User: The target is a bacterial periplasmic heavy metal sensor, or possibly one domain of it. Where does this 69-residue minibinder sit?
Target: MKNLLLVMLLFTALFAQDRDKRAEMSKKEWQQNKDRKEVMLVAKQTQDLDLKPQQAEKFFPLQNEFHEKAEEAKEAHNKRLRELRSAAKDDRSKFDVDAAIDSKIRMQGTIVRLESKFLKDTKGILSEEQRMKLLFFEERMRNNLSKKIEDRRDKSPNNRREKRNFDSRRNK
Starting binder: DELSEEEEEDVIAAIKIYLKLMRLVYRNKGKGGEELEKANKEFKKVVSKQIDELFDKMMEEEEEKELDF

Backbone model:
């Protein structure tokens, strides 16, 4: 059956293409996608914290500095992991797990200290109420997203019958 | 309910204009910046819902990537 051969080829291509898509994404497209995410974060935080223009002009450079330094810490860790994997390329038993653990803990400690400095440096730029909202910003955004998804499913015509598996999906 | 890729780019461009206006208001503080502030406030009202929608979409996409190792 010619359709069976096409299905098999399509299945193989989908798996190979998934990896190739990530490898083929151009530097320009990756940078453009990163710029879009920054614009959306800036817009959302301006709205959520009710930032005045004077506050935004000081706040976002501080946040950008924190994000840049945090990305540097993540890149250093990722580089270290690549080195450890390369050294154990021919024999997985030679992968230095303790070094990987040390690298991860060092990265996390660096990011925590950077975040603490950033949050404290907002004093004199943001009100204390805005600083509390900033401290919990990510948690509040995840909670809002979860509620929005739940509301979409409650409007489904068959939500009473389908809810049996619905809540278990959220327990991760 | 879903925006096309072209429509999303238009909304993002509008959001960039809103953010640019906000910076211009700051540059003109104390010097006839009231017109810019009014325009920025009205533009914010227009794009506010779209900001929420696109931000939530971005968060959903980022969570899916975090599960992929």
């Amino acid at each position: 059956m010619k359709n069976l051969l096409l299905v098999m080829l399509l299945f193989t291509a989908l798996f190979a293409q998934d990896r190739d898509k990530r490898a083929e994404m151009s530097k320009k497209e990756w940078q453009q996608n990163k710029d879009r995410k920054e614009v959306m974060l800036v817009a959302k935080q301006t709205q959520d914290l009710d930032l005045k223009p004077q506050q935004a002009e000081k706040f976002f450079p501080l946040q950008n500095e924190f994000h840049e330094k945090a990305e540097e810490a993540k890149e250093a860790h990722n580089k270290r992991l690549r080195e450890l994997r390369s050294a154990a390329k021919d024999d997985r038993s030679k992968f230095d797990v303790d070094a990987a653990i040390d690298s991860k803990i060092r990265m996390q400690g660096t990011i925590v200290r950077l975040e603490s400095k950033f949050l404290k440096d907002t004093k004199g730029i943001l009100s204390e109420e805005q600083r509390m909202k900033l401290l919990f910003f990510e948690e509040r955004m995840r909670n809002n997203l979860s509620k929005k998804i739940e509301d979409r499913r409650d409007k489904s015509p068959n939500n009473r019958r389908e809810k049996r598996n619905f809540d278990s999906r959220r327990n991760k | 309910d879903e925006l096309s890729e072209e429509e999303e780019e238009d909304v993002i461009a509008a959001i960039k204009i809103y953010l640019k206006l906000m910076r211009l208001v700051y540059r003109n503080k104390g010097k006839g910046g009231e017109e810019l502030e009014k325009a920025n406030k009205e533009f914010k009202k227009v794009v506010s819902k779209q900001i929420d929608e696109l931000f939530d979409k971005m968060m959903e996409e980022e969570e899916e990537k975090e599960l992929d190792f």

Expert: Its two helices lie on a mostly helical site spanning target Arg36 to Glu57 and Phe137 to Arg152, where nonpolar side chains mingle with charged ones. All structures and outcomes here come from computation, not experiment.

User: Sort the mutation E66Q into one of three bins: stronger binder, weaker binder, or no change.

Expert: No change is predicted. Neither glutamate nor glutamine holds a steady target contact from this binder loop. Binder Asp52 loses its hydrogen bond to target Gln47, apparently at little cost. The starting design stays.

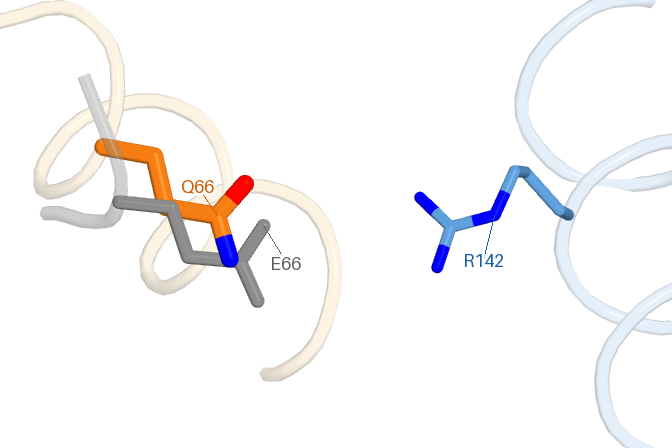
E66Q near target Arg142, with the old side chain gray, the new one orange and target residues blue. In every panel, a dashed line is a polar contact in that particular model; the discussion ignores those that don't recur across predictions.

User: Does E9D undermine what the starting design already does well?

Expert: No, it is predicted to keep pace. Aspartate preserves the first helix's salt bridge to target Arg36, suggesting either acid can reach, and binder Ile12 adds contact with target Met40. The mutation is not kept.

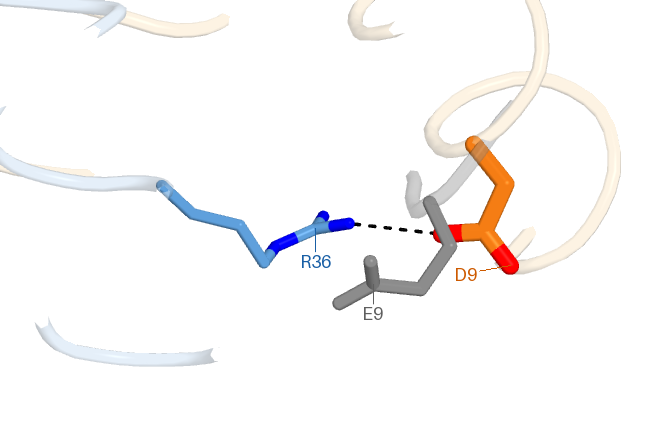
E9D beside target Arg36.

User: Might the I15L variant be expected to bind more poorly?

Expert: Yes, poorer binding is expected. Ile15, in the first helix, rests against target Val39 and Met40, while the leucine variant cannot be placed reliably. Both are nonpolar, so isoleucine's branching may be what matters.

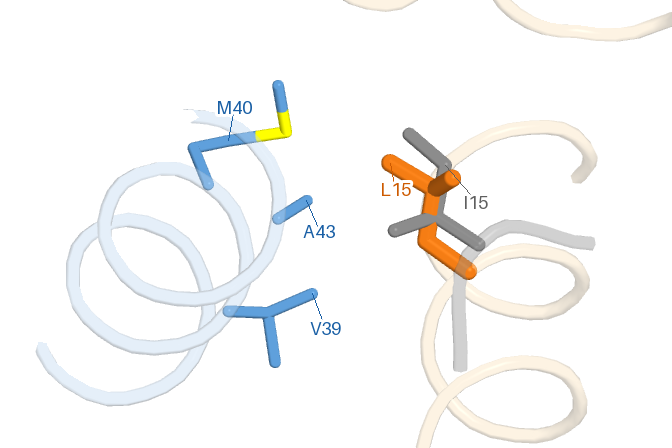
I15L overlaid on the earlier pose, with target Val39, Met40 and Ala43.

User: Evaluate I15R against the best design so far.

Expert: It probably underperforms by a wide margin, and no dependable binding arrangement emerges. Arginine would bring a long, charged side chain to target Val39 and Met40, likely a poor substitute for compact isoleucine.

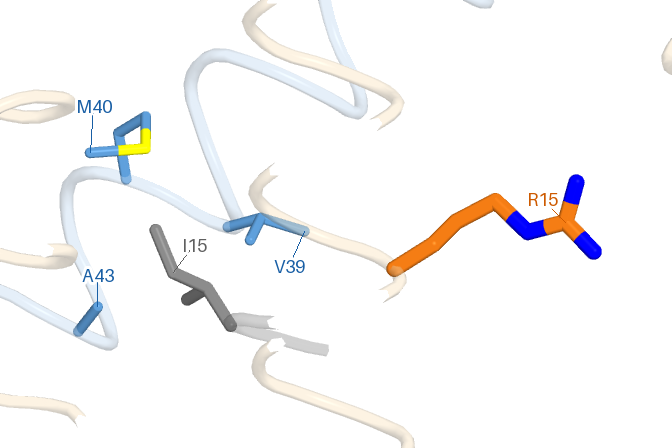
I15R overlaid on the earlier pose, with target Val39, Met40 and Ala43.

User: What's E63D likely to do to binding?

Expert: Likely nothing, so it is not adopted. The binder shifts, but the shorter acid on its second helix still forms the salt bridge with target Arg142.

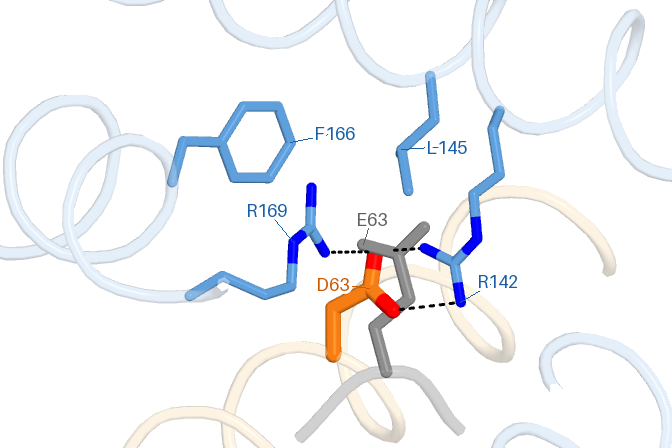
E63D with the old binder overlaid on the new pose, near target Arg142, Leu145, Phe166 and Arg169.

User: Classify the effect of L54F on affinity: enhancing, neutral, or detrimental?

Expert: Strongly detrimental, by prediction. Leu54, in the second helix, lies against target Met40; with phenylalanine, the binder's placement becomes uncertain. The rigid ring may be too bulky for that space.

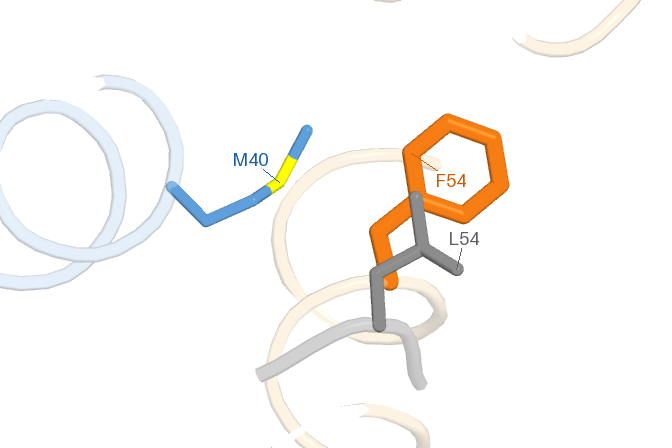
L54F beside target Met40.

User: Which bin does E66N belong in: stronger, weaker, or no change?

Expert: Stronger, as modelled, making it the best design so far. Like glutamate, asparagine has no lasting target contact. Elsewhere, binder Ser48 gains a backbone hydrogen bond with target Gln47, while binder Asp52 loses its bond to that residue and binder Ile15 leaves target Val39. These contacts do not clearly explain the gain, and charge removal alone seems insufficient, given E66Q.

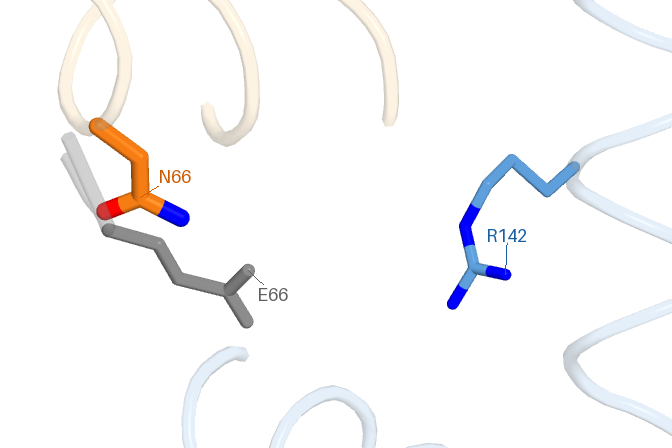
E66N near target Arg142.

User: Does E5P undermine the best design so far?

Expert: No, predicted binding holds level. Neither glutamate nor proline engages the target steadily, though binder Glu63 picks up a salt bridge to target Arg142. Proline is probably tolerated because it sits near the first helix's start. It is not retained.

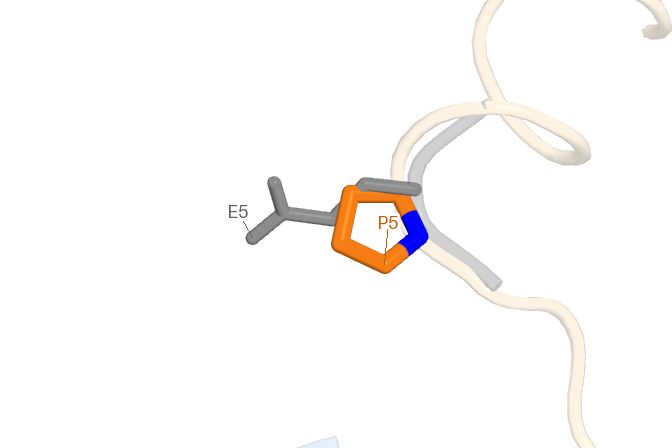
E5P, with no target residue close enough to be drawn.

User: Might I12F be expected to bind more poorly?

Expert: No; it is expected to bind better, and it joins E66N in the best design so far. Isoleucine at this first-helix position touches only target Arg36, whereas phenylalanine also reaches Val39 and Met40. The broad ring plausibly covers more nonpolar surface.

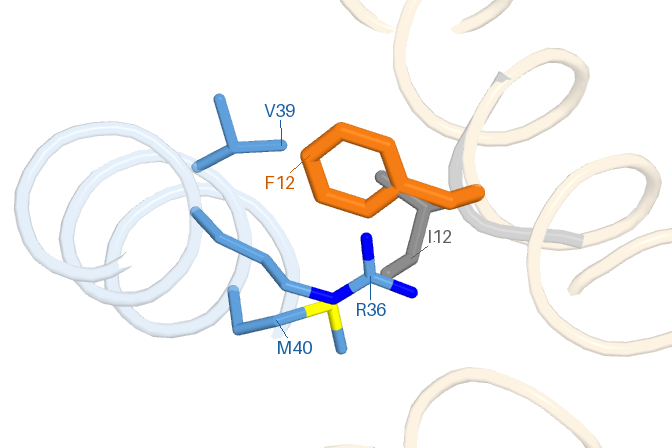
I12F with target Arg36, Val39 and Met40.

User: How does M22H compare with the best design so far?

Expert: It probably falls far short. Met22, in the first helix, nestles against target Thr46 and Pro53. Histidine keeps Pro53 but trades Thr46 for a hydrogen bond to the target's Leu51 backbone, and the binder moves. Binder Tyr26 gains target Lys52 and a hydrogen bond to Gln54 but leaves Glu57. Binder Val25 loses target Pro53, and binder Lys44 loses its salt bridge to target Asp50. The new hydrogen bonds seem poor compensation for methionine's flexible, nonpolar fit.

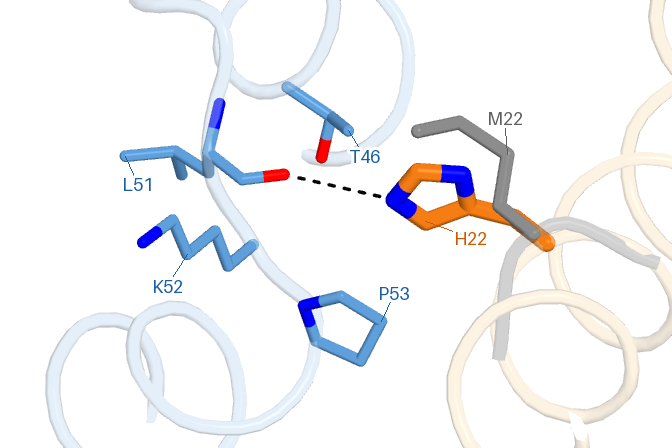
M22H with the old binder overlaid on the new pose, near target Thr46, Leu51, Lys52 and Pro53.

User: What's F55I likely to do to binding?

Expert: Likely diminish it sharply. From the second helix, Phe55 contacts target Met40, Leu41, Lys44, Phe137 and Met141, linking both stretches of the site. The isoleucine variant has no trustworthy pose, perhaps because the smaller side chain cannot span that pocket.

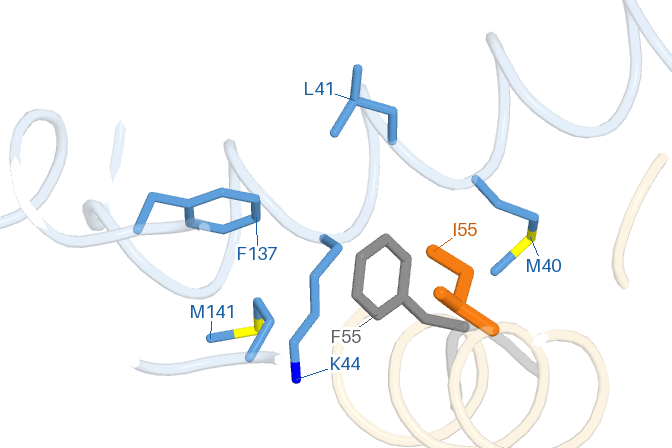
F55I overlaid on the earlier pose, with target Met40, Leu41, Lys44, Phe137 and Met141.

User: Is R23L enhancing, neutral, or detrimental?

Expert: Highly detrimental, the predictions say. Both side chains touch target Glu57 from the first helix, but leucine lacks a positive charge to complement it, which may explain the drop. The binder also shifts: its Glu8 gains a salt bridge to target Arg36, its Val25 leaves target Pro53, and its Ser48 loses a hydrogen bond to target Gln47.

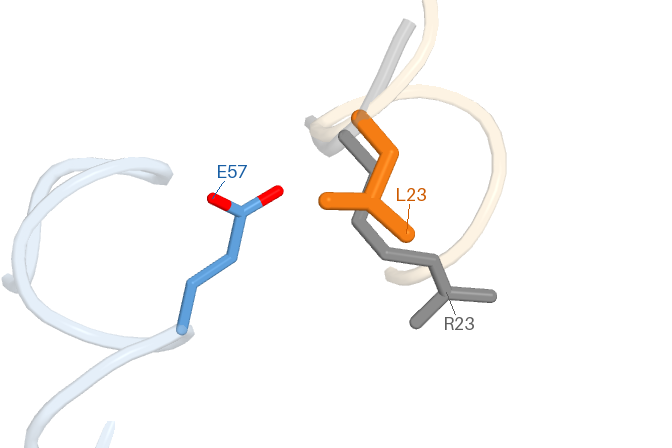
R23L with the old binder overlaid on the new pose, beside target Glu57.

User: Sort L19A: stronger binder, weaker binder, or no change?

Expert: A much weaker binder is predicted. Leu19, in the first helix, fits against target Val42 and Ala43, while the alanine variant finds no convincing placement. A lone methyl group probably leaves a gap there.

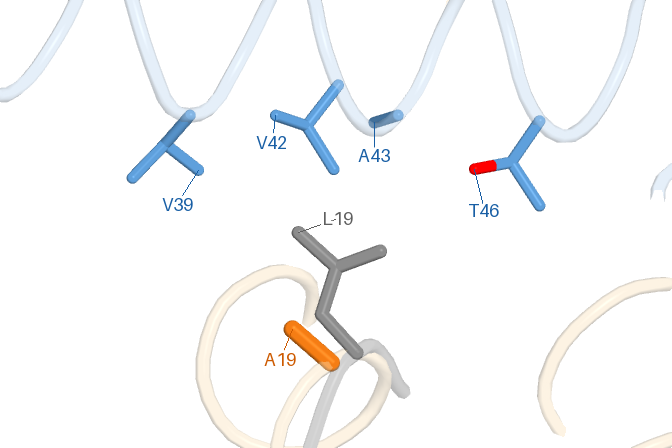
L19A overlaid on the earlier pose, with target Val39, Val42, Ala43 and Thr46.

User: Does D52E undermine what the best design so far does well?

Expert: Yes, severely, as computed. Asp52, in the second helix, forms a salt bridge with target Lys44, but glutamate only grazes that lysine and target Gln47. The binder moves, its Ser48, Phe55 and Met59 losing contacts with target Gln47, Phe137 and Met141 respectively, although its Glu63 reaches target Leu145. The charge is unchanged, so the extra length is the likely problem.

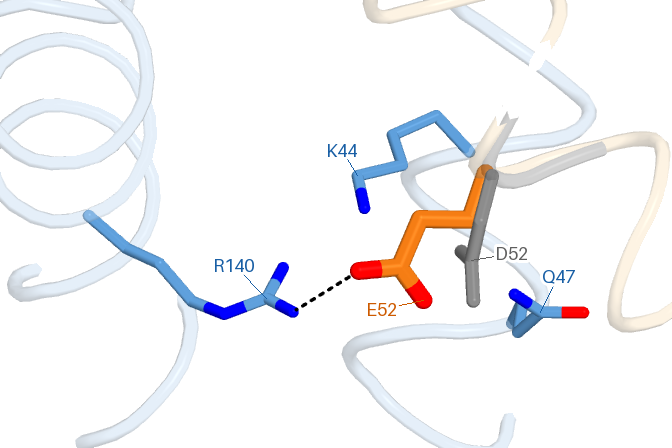
D52E with the old binder overlaid on the new pose, near target Lys44, Gln47 and Arg140.

User: Might D56Y be expected to bind more poorly?

Expert: No; predicted binding is similar. On the second helix, aspartate's salt bridge to target Lys148 gives way to tyrosine lying against target Lys44, Met141, Asn144, Leu145 and Lys148, with a hydrogen bond to Asn144. Binder Lys16 leaves target Val39. The gains and losses seem to cancel, and Asp56 stays.

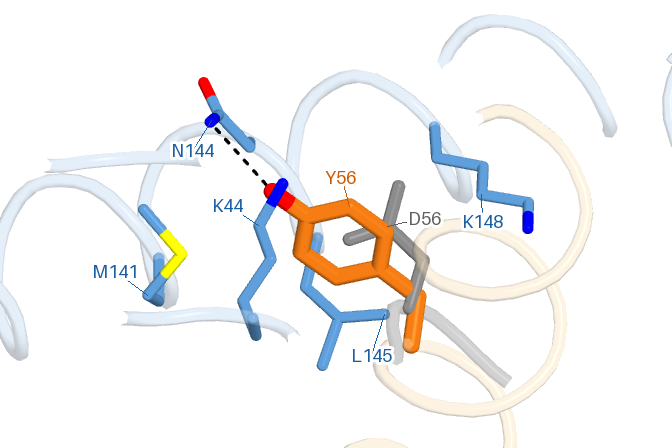
D56Y with target Lys44, Met141, Asn144, Leu145 and Lys148.

User: Evaluate Y26A against the best design so far.

Expert: It probably outperforms that design, and is carried forward with E66N+I12F. Tyrosine, late in the first helix, touches target Pro53, Gln54 and Glu57; alanine keeps Pro53 and Glu57. Binder Arg27 gains a salt bridge to target Glu57, while binder Met59 leaves target Arg142. Removing the ring may give that new charge pair room to form.

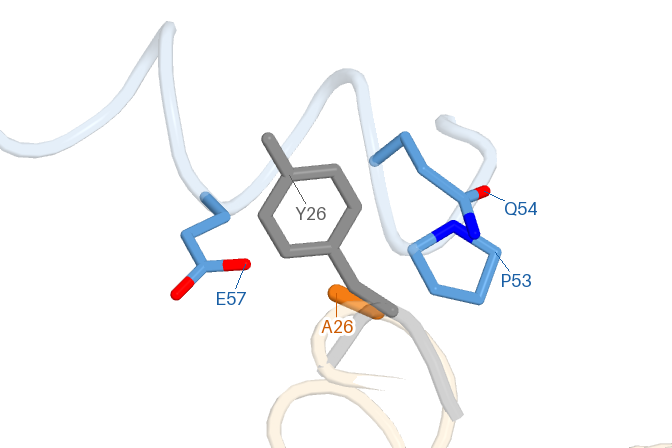
Y26A with the old binder overlaid on the new pose, near target Pro53, Gln54 and Glu57.

User: What's I15L likely to do to binding on this background?

Expert: Likely diminish it greatly. Isoleucine here touches target Met40, and leucine adds Val39, while binder Ala26 gains target Gln54. However, binder Phe12 loses target Val39, binder Leu19 loses target Ala43, and binder Ser48 loses a hydrogen bond to target Gln47. Leucine's shape seems to unsettle its neighbors.

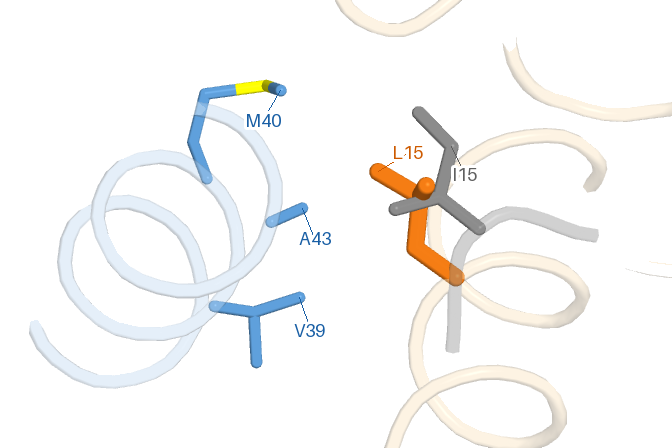
I15L with target Val39, Met40 and Ala43.

User: Which design is best overall?

Expert: I12F+Y26A+E66N, which has a confidently modelled interface and is predicted to bind far better than the start.
Final binder: DELSEEEEEDVFAAIKIYLKLMRLVARNKGKGGEELEKANKEFKKVVSKQIDELFDKMMEEEEEKNLDF

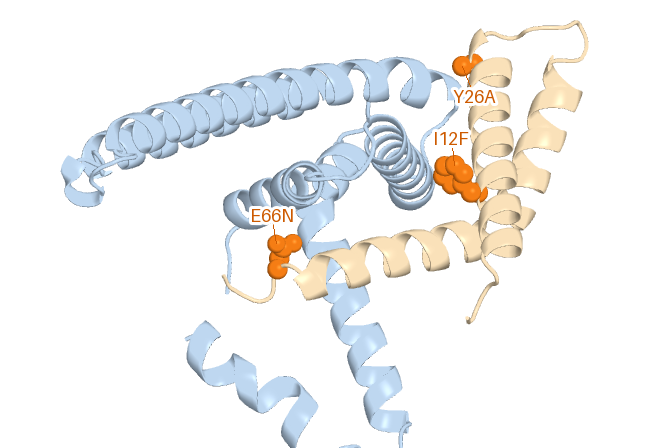
The final complex, target pale blue and binder pale orange, with side chains that differ from the start as orange spheres.

User: What does this target want from a binder?

Expert: The predictions favor closely fitted nonpolar side chains: binder Phe12, Ile15 and Leu54 around target Met40, binder Leu19 at target Val42 and Ala43, binder Met22 at target Thr46 and Pro53, and binder Phe55 between target Met40 and Met141.

Around that core, they favor short Asp52 on the binder opposite target Lys44, arginine at binder position 23, and a small residue at 26, with binder Arg27 pairing with target Glu57. Asparagine is preferred at 66, for unclear reasons. Either acid serves at binder positions 9 and 63, and 56 accepts aspartate or tyrosine.

They disfavor charged or polar replacements at binder positions 15 and 22, shrinking 19 or 55, enlarging 54 and making 23 nonpolar. Even conservative swaps such as I15L and D52E are predicted to weaken binding, so shape appears to matter alongside chemistry.